# Fitting a minibinder to a Tsukamurella DUF3060 protein

The target is a DUF3060 domain-containing protein from Tsukamurella, and the sequence used may represent just one domain. Its site spans several strands rich in serine and glycine, with scattered hydrophobic side chains, an arginine and aspartates in the adjoining loops.

Target sequence: MRTRALIALTTATLAAGSLAVAPVASAEVTIVGSDTTRTLSCNNDDLVVAGSDNALVLTSNCKRVRISGSDNTITLRDAGRLEIVGSGNAVTLGATPAVEISGSDNSIRCASGGKAKVRTAGIGNAISC

Starting minibinder, 79 residues: NNDQKISEKTIKQGEKLVEIVKKEGFTEKAIEEVLEKAKEKDVDVVIYVIHQVSKYKKNPNAKKLKRKLDEILIEKVNQ

The predicted pose of the binder on its target:
Amino acid sequence: MRTRALIALTTATLAAGSLAVAPVASAEVTIVGSDTTRTLSCNNDDLVVAGSDNALVLTSNCKRVRISGSDNTITLRDAGRLEIVGSGNAVTLGATPAVEISGSDNSIRCASGGKAKVRTAGIGNAISC
Amino acid sequence: NNDQKISEKTIKQGEKLVEIVKKEGFTEKAIEEVLEKAKEKDVDVVIYVIHQVSKYKKNPNAKKLKRKLDEILIEKVNQ
Repeated sequence: MRTRALIALTTATLAAGSLAVAPVASAEVTIVGSDTTRTLSCNNDDLVVAGSDNALVLTSNCKRVRISGSDNTITLRDAGRLEIVGSGNAVTLGATPAVEISGSDNSIRCASGGKAKVRTAGIGNAISC
Repeated sequence: NNDQKISEKTIKQGEKLVEIVKKEGFTEKAIEEVLEKAKEKDVDVVIYVIHQVSKYKKNPNAKKLKRKLDEILIEKVNQ
């Protein structure tokens, strides 16, 4: 009895299970707060912005960009998807295949426009992608 | 132009909330009343109110209301 006891001990994986090692989560870049001005990289992974009046310049492509809040200004290169919930956000980027917006008075401008699938719910949004 | 078609019901419900701040100004009491009523409204109504409040660009209390309304919107969308 038991392979389980041996597996449990060999699962010094318990220690190696290294539940403390979750490097995948560190790939996502999260900005939480307000009135922040930053230049940073999303390391070709997800970017989450939660807050208001942030001004961000991204130095790499991003996978999924999610913006939740008001009056954020974000410049980035390409994104795999852009999602916005809120109002008054302004995003300038190279290209994205998909844009989803819920809110009002958001402005999205792609340098390579016209090819994104765009879904909007709201008023006063301007999307050129 | 990416404006959504706005239903008559949405306009009517949203204007009731906007009238609170139009008549009373952006006082703490009026802001709280708008926020409490907005929690009971559909997403479309909340977006309408945010759009109307956004027109008061130079009023810091209107900006405060806008930020708090955006919090309500985010919560409703993420349900």

All structures and binding effects described here come from computation and have not been measured. Each step edits the parent, the best design so far, and is compared with it. Edits always refer to the binder.

## The N-terminal loop and helix 4

Step 1. What does I6K do in the binder's N-terminal loop?

Result: It is predicted to destabilize the complex greatly. The parent's I6 rests against target I123, whereas lysine finds no lasting partner. The pose shifts, and binder N2, D3 and Q4 lose contacts with target I127, G124 and G122, respectively. A charge beside this hydrophobic spot probably unseats the loop.

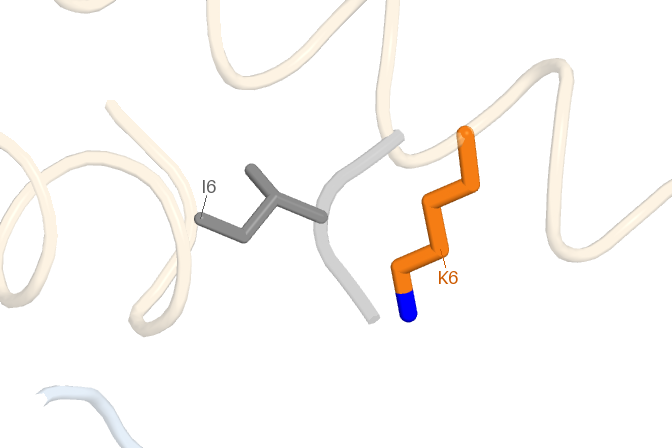
I6K, with the old binder laid onto the new pose, the old side chain gray and the new one orange; target residues, blue in other close-ups, are too distant to be drawn. Throughout, dashed lines are the polar contacts of just the one model drawn; the text follows the consensus of the predictions, so the two can differ.

Step 2. How do N2I in the loop and R67N in helix 4 affect the design?

Result: Predicted binding is about the same, so the parent stays. Binder position 2 moves from target I127 to V118 and T120. Position 67 trades contact with target S52 and a salt bridge to D53 for a hydrogen bond to S70, while binder K63 gains a bridge to target D71. Gains and losses may cancel.

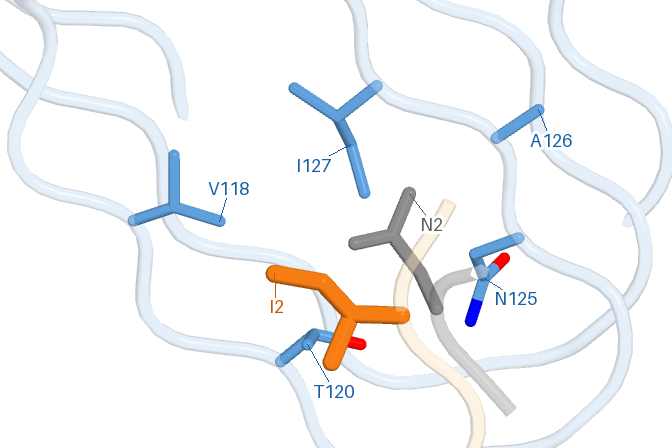
N2I with target V118, T120, N125, A126 and I127.

Step 3. What follows from L73I and I74V in helix 4?

Result: The pair is predicted to impair binding and is dropped. Binder position 73 still meets target V85, but the shorter side chain at 74 loses V85 and retains only target S68. Poorer coverage of that valine is a plausible cause, although neither edit is tested alone.

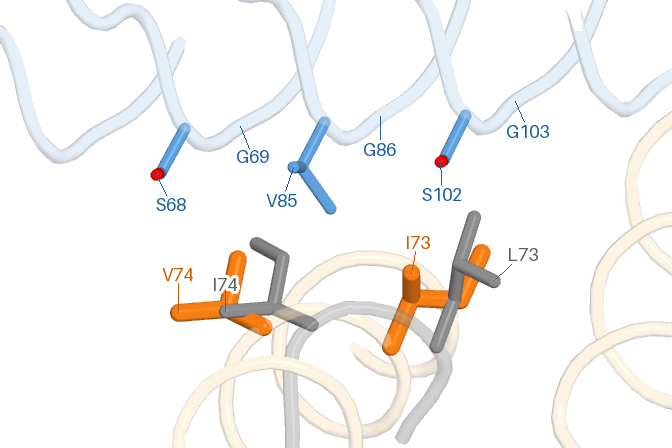
L73I and I74V with target S68, V85 and their neighbours.

Step 4. What happens with N2Y and N78D, at opposite ends of the binder?

Result: Together they are predicted to stabilize the complex, and both enter the parent. Tyrosine keeps the asparagine's contact with target I127 and also covers V118 and T120. Binder position 78, previously without a consistent partner, forms a salt bridge with target R66. The broad ring, the charge pairing or both could be responsible.

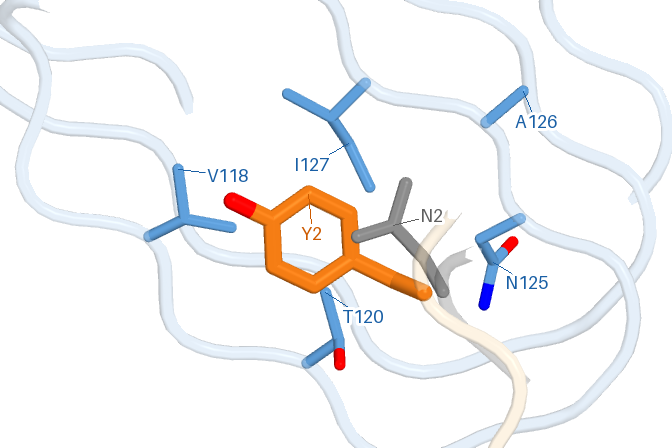
N2Y with target V118, T120, N125, A126 and I127.

## Helix 3 and the approach to the target's acidic loops

Step 5. Does N59D, in the loop before helix 4, make a difference?

Result: Predicted stability is essentially unchanged, and the edit is not kept. Neither asparagine nor aspartate engages the target consistently here, which probably explains why the added charge matters little.

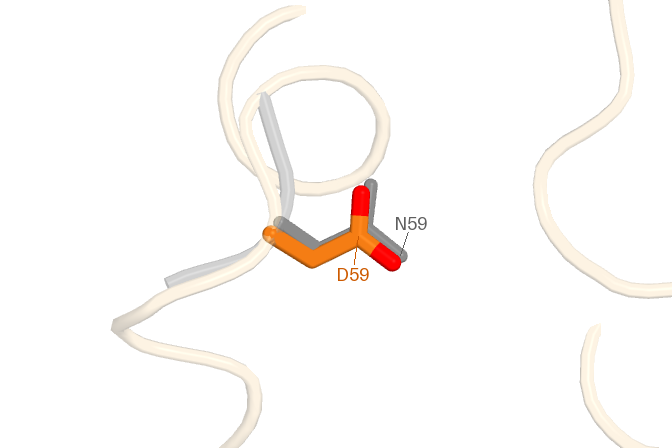
N59D, with no target residue near enough to draw.

Step 6. How does H51N in helix 3 fare?

Result: It is predicted to impair binding, so histidine stays. Both residues hydrogen-bond to target D105 and lie against I123, and asparagine adds a hydrogen bond to target S104. These contacts do not explain the decline, a reminder that an extra hydrogen bond need not help.

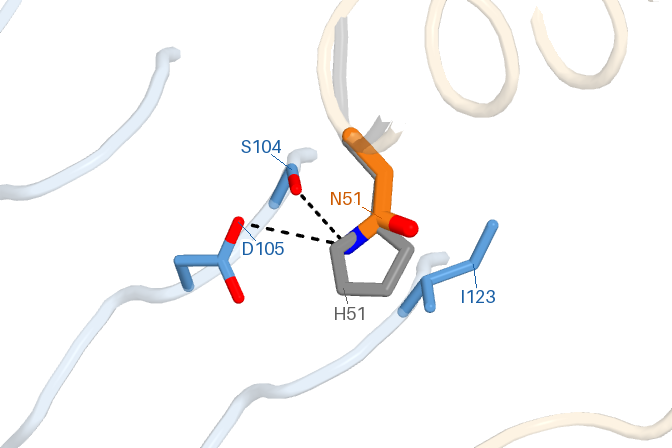
H51N with target S104, D105 and I123.

Step 7. What is the effect of K66L in helix 4?

Result: A large destabilization is predicted. Lysine forms a salt bridge with target D71, while leucine merely grazes target S70. Binder K57 picks up a bridge to D71, apparently without compensating. This polar, acidic edge seems to suit a positive side chain at binder position 66 much better than a hydrophobic one.

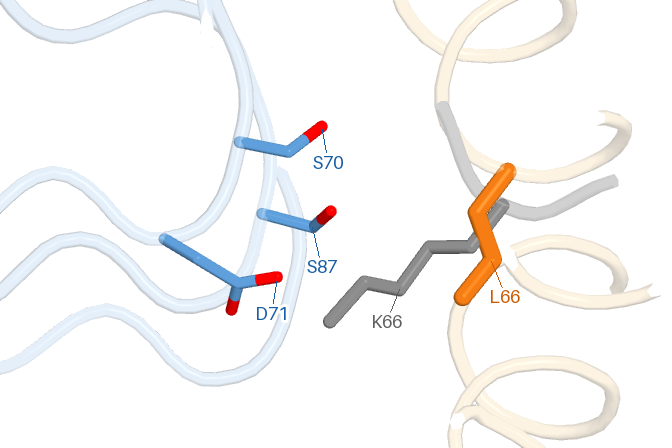
K66L with target S70, D71 and S87.

Step 8. What comes of pairing N1E at the N-terminus with I47S in helix 3?

Result: The edits are predicted to destabilize the complex, and neither is retained. Binder I47 lies across target G103, G122 and I123. Serine keeps only G103 of these, adding a backbone hydrogen bond to target S104. Binder position 1 is marginal before and after. Glycines leave a flat, exposed surface that isoleucine can cover, so lost packing is a likely cause, though N1E may contribute.

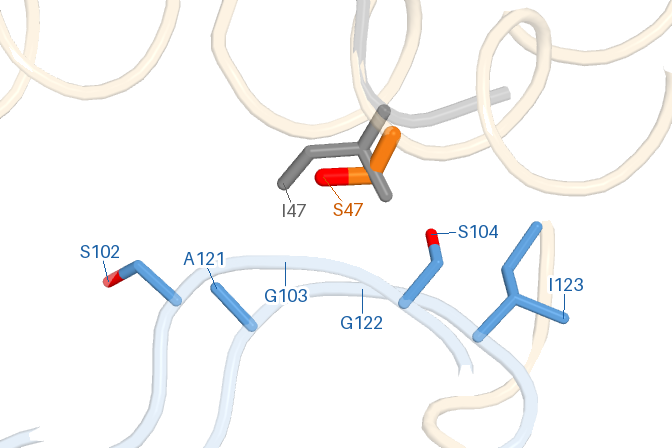
I47S with target G103, S104, G122, I123 and nearby residues.

## Across the target's strand face

Step 9. How does the design respond to I74F and V77E in helix 4?

Result: Binding is predicted to be impaired, and the parent stands. Phenylalanine preserves contacts with target S68 and V85 and reaches R4. Glutamate still meets target V85 and adds a hydrogen bond to S102. However, binder D78 loses its salt bridge to target R66. That loss, or the cost of placing a charge against valine, may outweigh the additions.

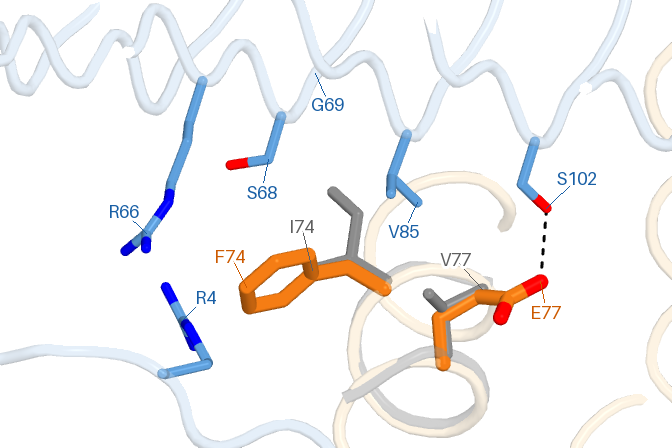
I74F and V77E with target R4, R66, S68, G69, V85 and S102.

Step 10. What do I6T in the loop and I50M in helix 3 do together?

Result: They leave predicted binding about level and are not carried forward. Threonine only brushes target I123, where isoleucine sat firmly, and binder position 50 stays in faint contact with the target's serines. Binder D70 loses its hydrogen bonds to target S87 as binder K66 gains one, so the changes may offset each other.

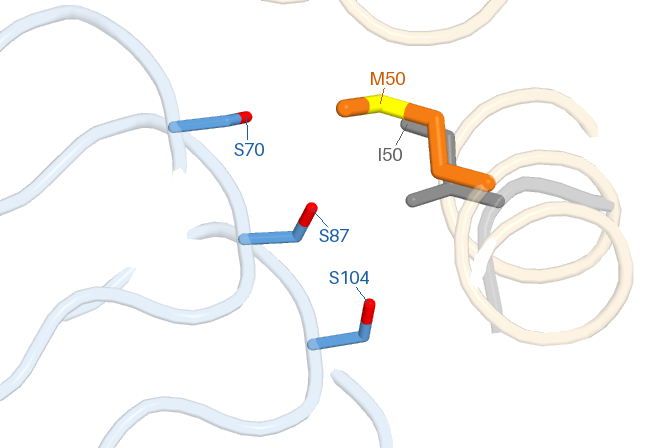
I50M with target S70, S87 and S104.

Step 11. What does Y2E do in the N-terminal loop?

Result: This edit is predicted to impair binding severely. Tyrosine spreads over target V118, T120 and I127, but glutamate only skims T120 and N125. As a lone edit, it shows that binder position 2 matters, probably because this largely hydrophobic patch offers a carboxylate little in return for shedding water.

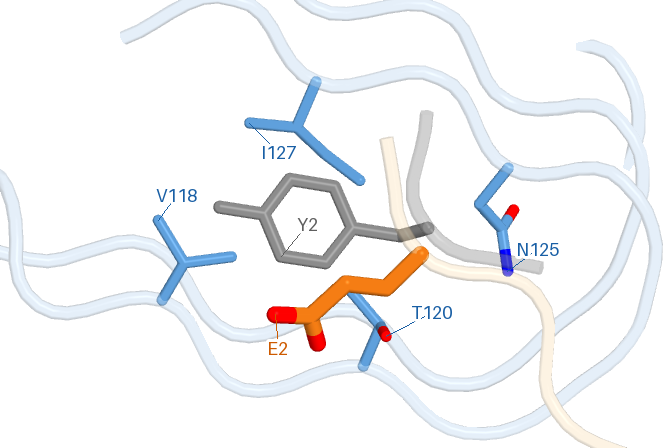
Y2E with target V118, T120, N125 and I127.

Step 12. How do D70T and L73W in helix 4 compare with the parent?

Result: The predicted complex is about as stable as before, and the parent is kept. Threonine retains a hydrogen bond to target S87 but lacks aspartate's bonds to S70 and the S87 backbone. Tryptophan extends from target V85 to S102 and G103. Among other losses, binder R67 no longer bridges to target D53. The ring's wider coverage may balance these costs.

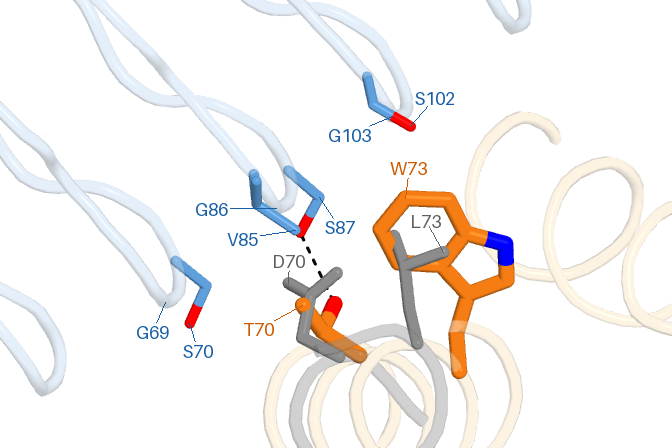
D70T and L73W with target S70, V85, S87, S102, G103 and their neighbours.

Step 13. And what about L73Q alone?

Result: It is predicted to destabilize the complex sharply, so leucine remains. Leucine sits against target V85, whereas glutamine makes only glancing contact with V85, G86, S102 and G103. Isoleucine and tryptophan both maintained the valine contact, which suggests that a polar amide is a poor match for it.

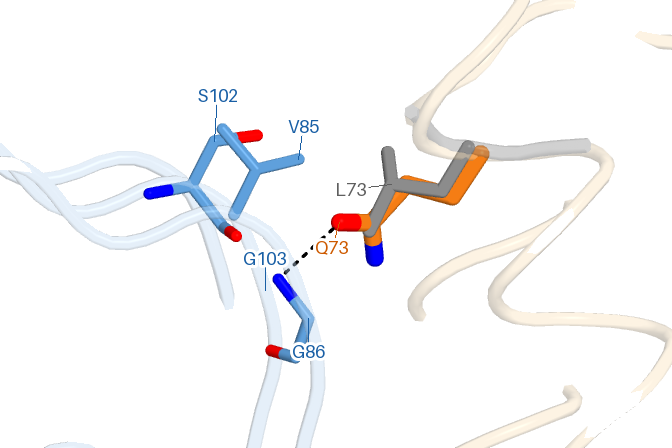
L73Q with target V85, G86, S102 and G103.

## Around target S104 and I123

Step 14. What is the outcome of I50T in helix 3?

Result: It is predicted to improve binding and joins the parent. Like isoleucine, threonine only lightly contacts target S87 and S104. Nearby, binder H51 now settles against target S104, and binder K66 against target S87. A smaller, polar residue may suit these serines. The same neighbouring contacts appeared in step 10 without a net gain, however, so they are at most a partial explanation.

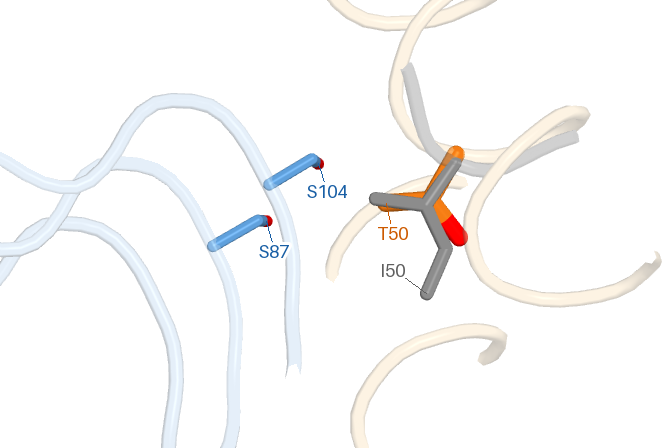
I50T with target S87 and S104.

Step 15. What happens when the N-terminal loop receives Q4T and I6M?

Result: The pair is predicted to stabilize the complex, and both edits are kept. Threonine gives up glutamine's contacts with target T120 and A121 but preserves the backbone-to-backbone hydrogen bond with G122, adding packing and another bond to that glycine's backbone. Methionine takes over the contact with target I123, which binder I47 and Y48 lose. A closer fit at G122 may help, but neither edit can be credited alone.

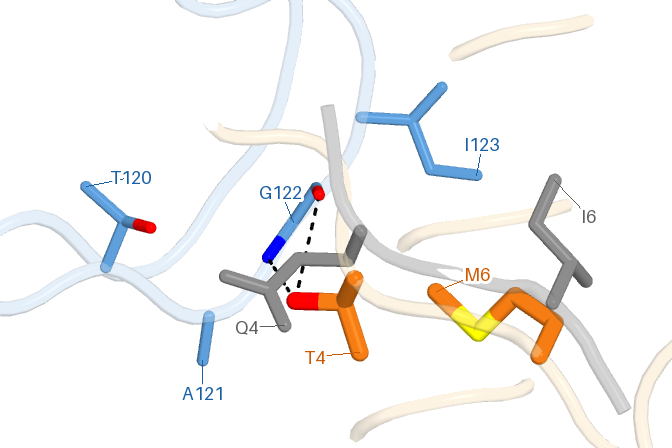
Q4T and I6M with target T120, A121, G122 and I123.

Step 16. What follows from H51R in helix 3 with V77I in helix 4?

Result: Binding is predicted to be greatly impaired, and both are discarded. Arginine makes a salt bridge to target D105 in place of histidine's hydrogen bond, but loses contact with target S104 and I123. Binder position 77 meets target V85 either way. Losing the histidine's compact fit seems the likelier cause, though the edits are not separated.

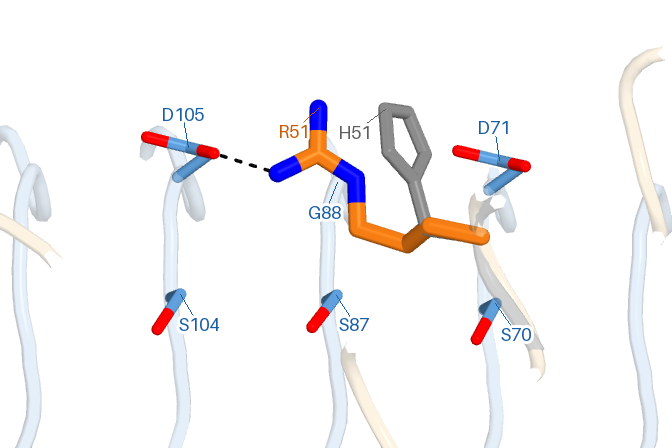
H51R, with the old binder laid onto the new pose, and target S70, D71, S87, G88, S104 and D105.

## The whole interface

The best design carries N2Y, Q4T, I6M, I50T and N78D. It is predicted to bind far better than the starting design, and its interface is modelled with confidence.

Final sequence: NYDTKMSEKTIKQGEKLVEIVKKEGFTEKAIEEVLEKAKEKDVDVVIYVTHQVSKYKKNPNAKKLKRKLDEILIEKVDQ

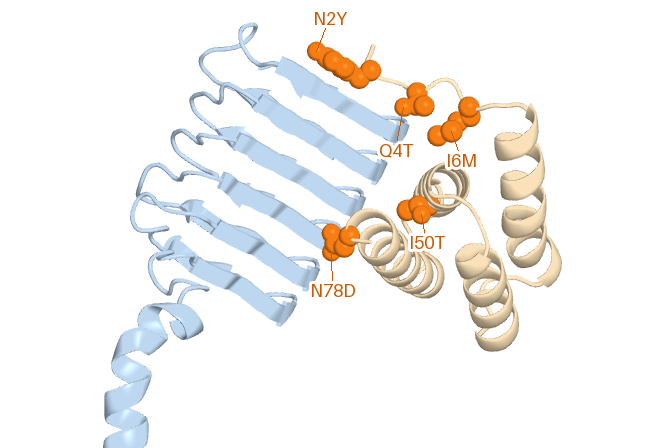
The final complex, with the target pale blue, the binder pale orange and side chains that differ from the start as orange spheres.

In the binder's N-terminal loop, the predictions favor tyrosine at 2 over target V118, T120 and I127, and threonine at 4 against target G122 combined with methionine at 6 against I123. In helix 3, they favor hydrophobic I47 over the target's glycines, small polar T50, and H51 touching target S104, D105 and I123.

In helix 4, the favored design surrounds target V85 with nonpolar L73, I74 and V77, while binder D70 hydrogen-bonds to target S70 and S87. Complementary charges flank them: binder K63 and R67 pair with target D53, binder K66 with target D71, and binder D78 with target R66.

The predictions argue against glutamate at binder position 2, lysine at 6, glutamine at 73 and leucine at 66. They also disfavor the tested designs that replace H51 or shorten I47 or I74, even where a new hydrogen bond or salt bridge appears.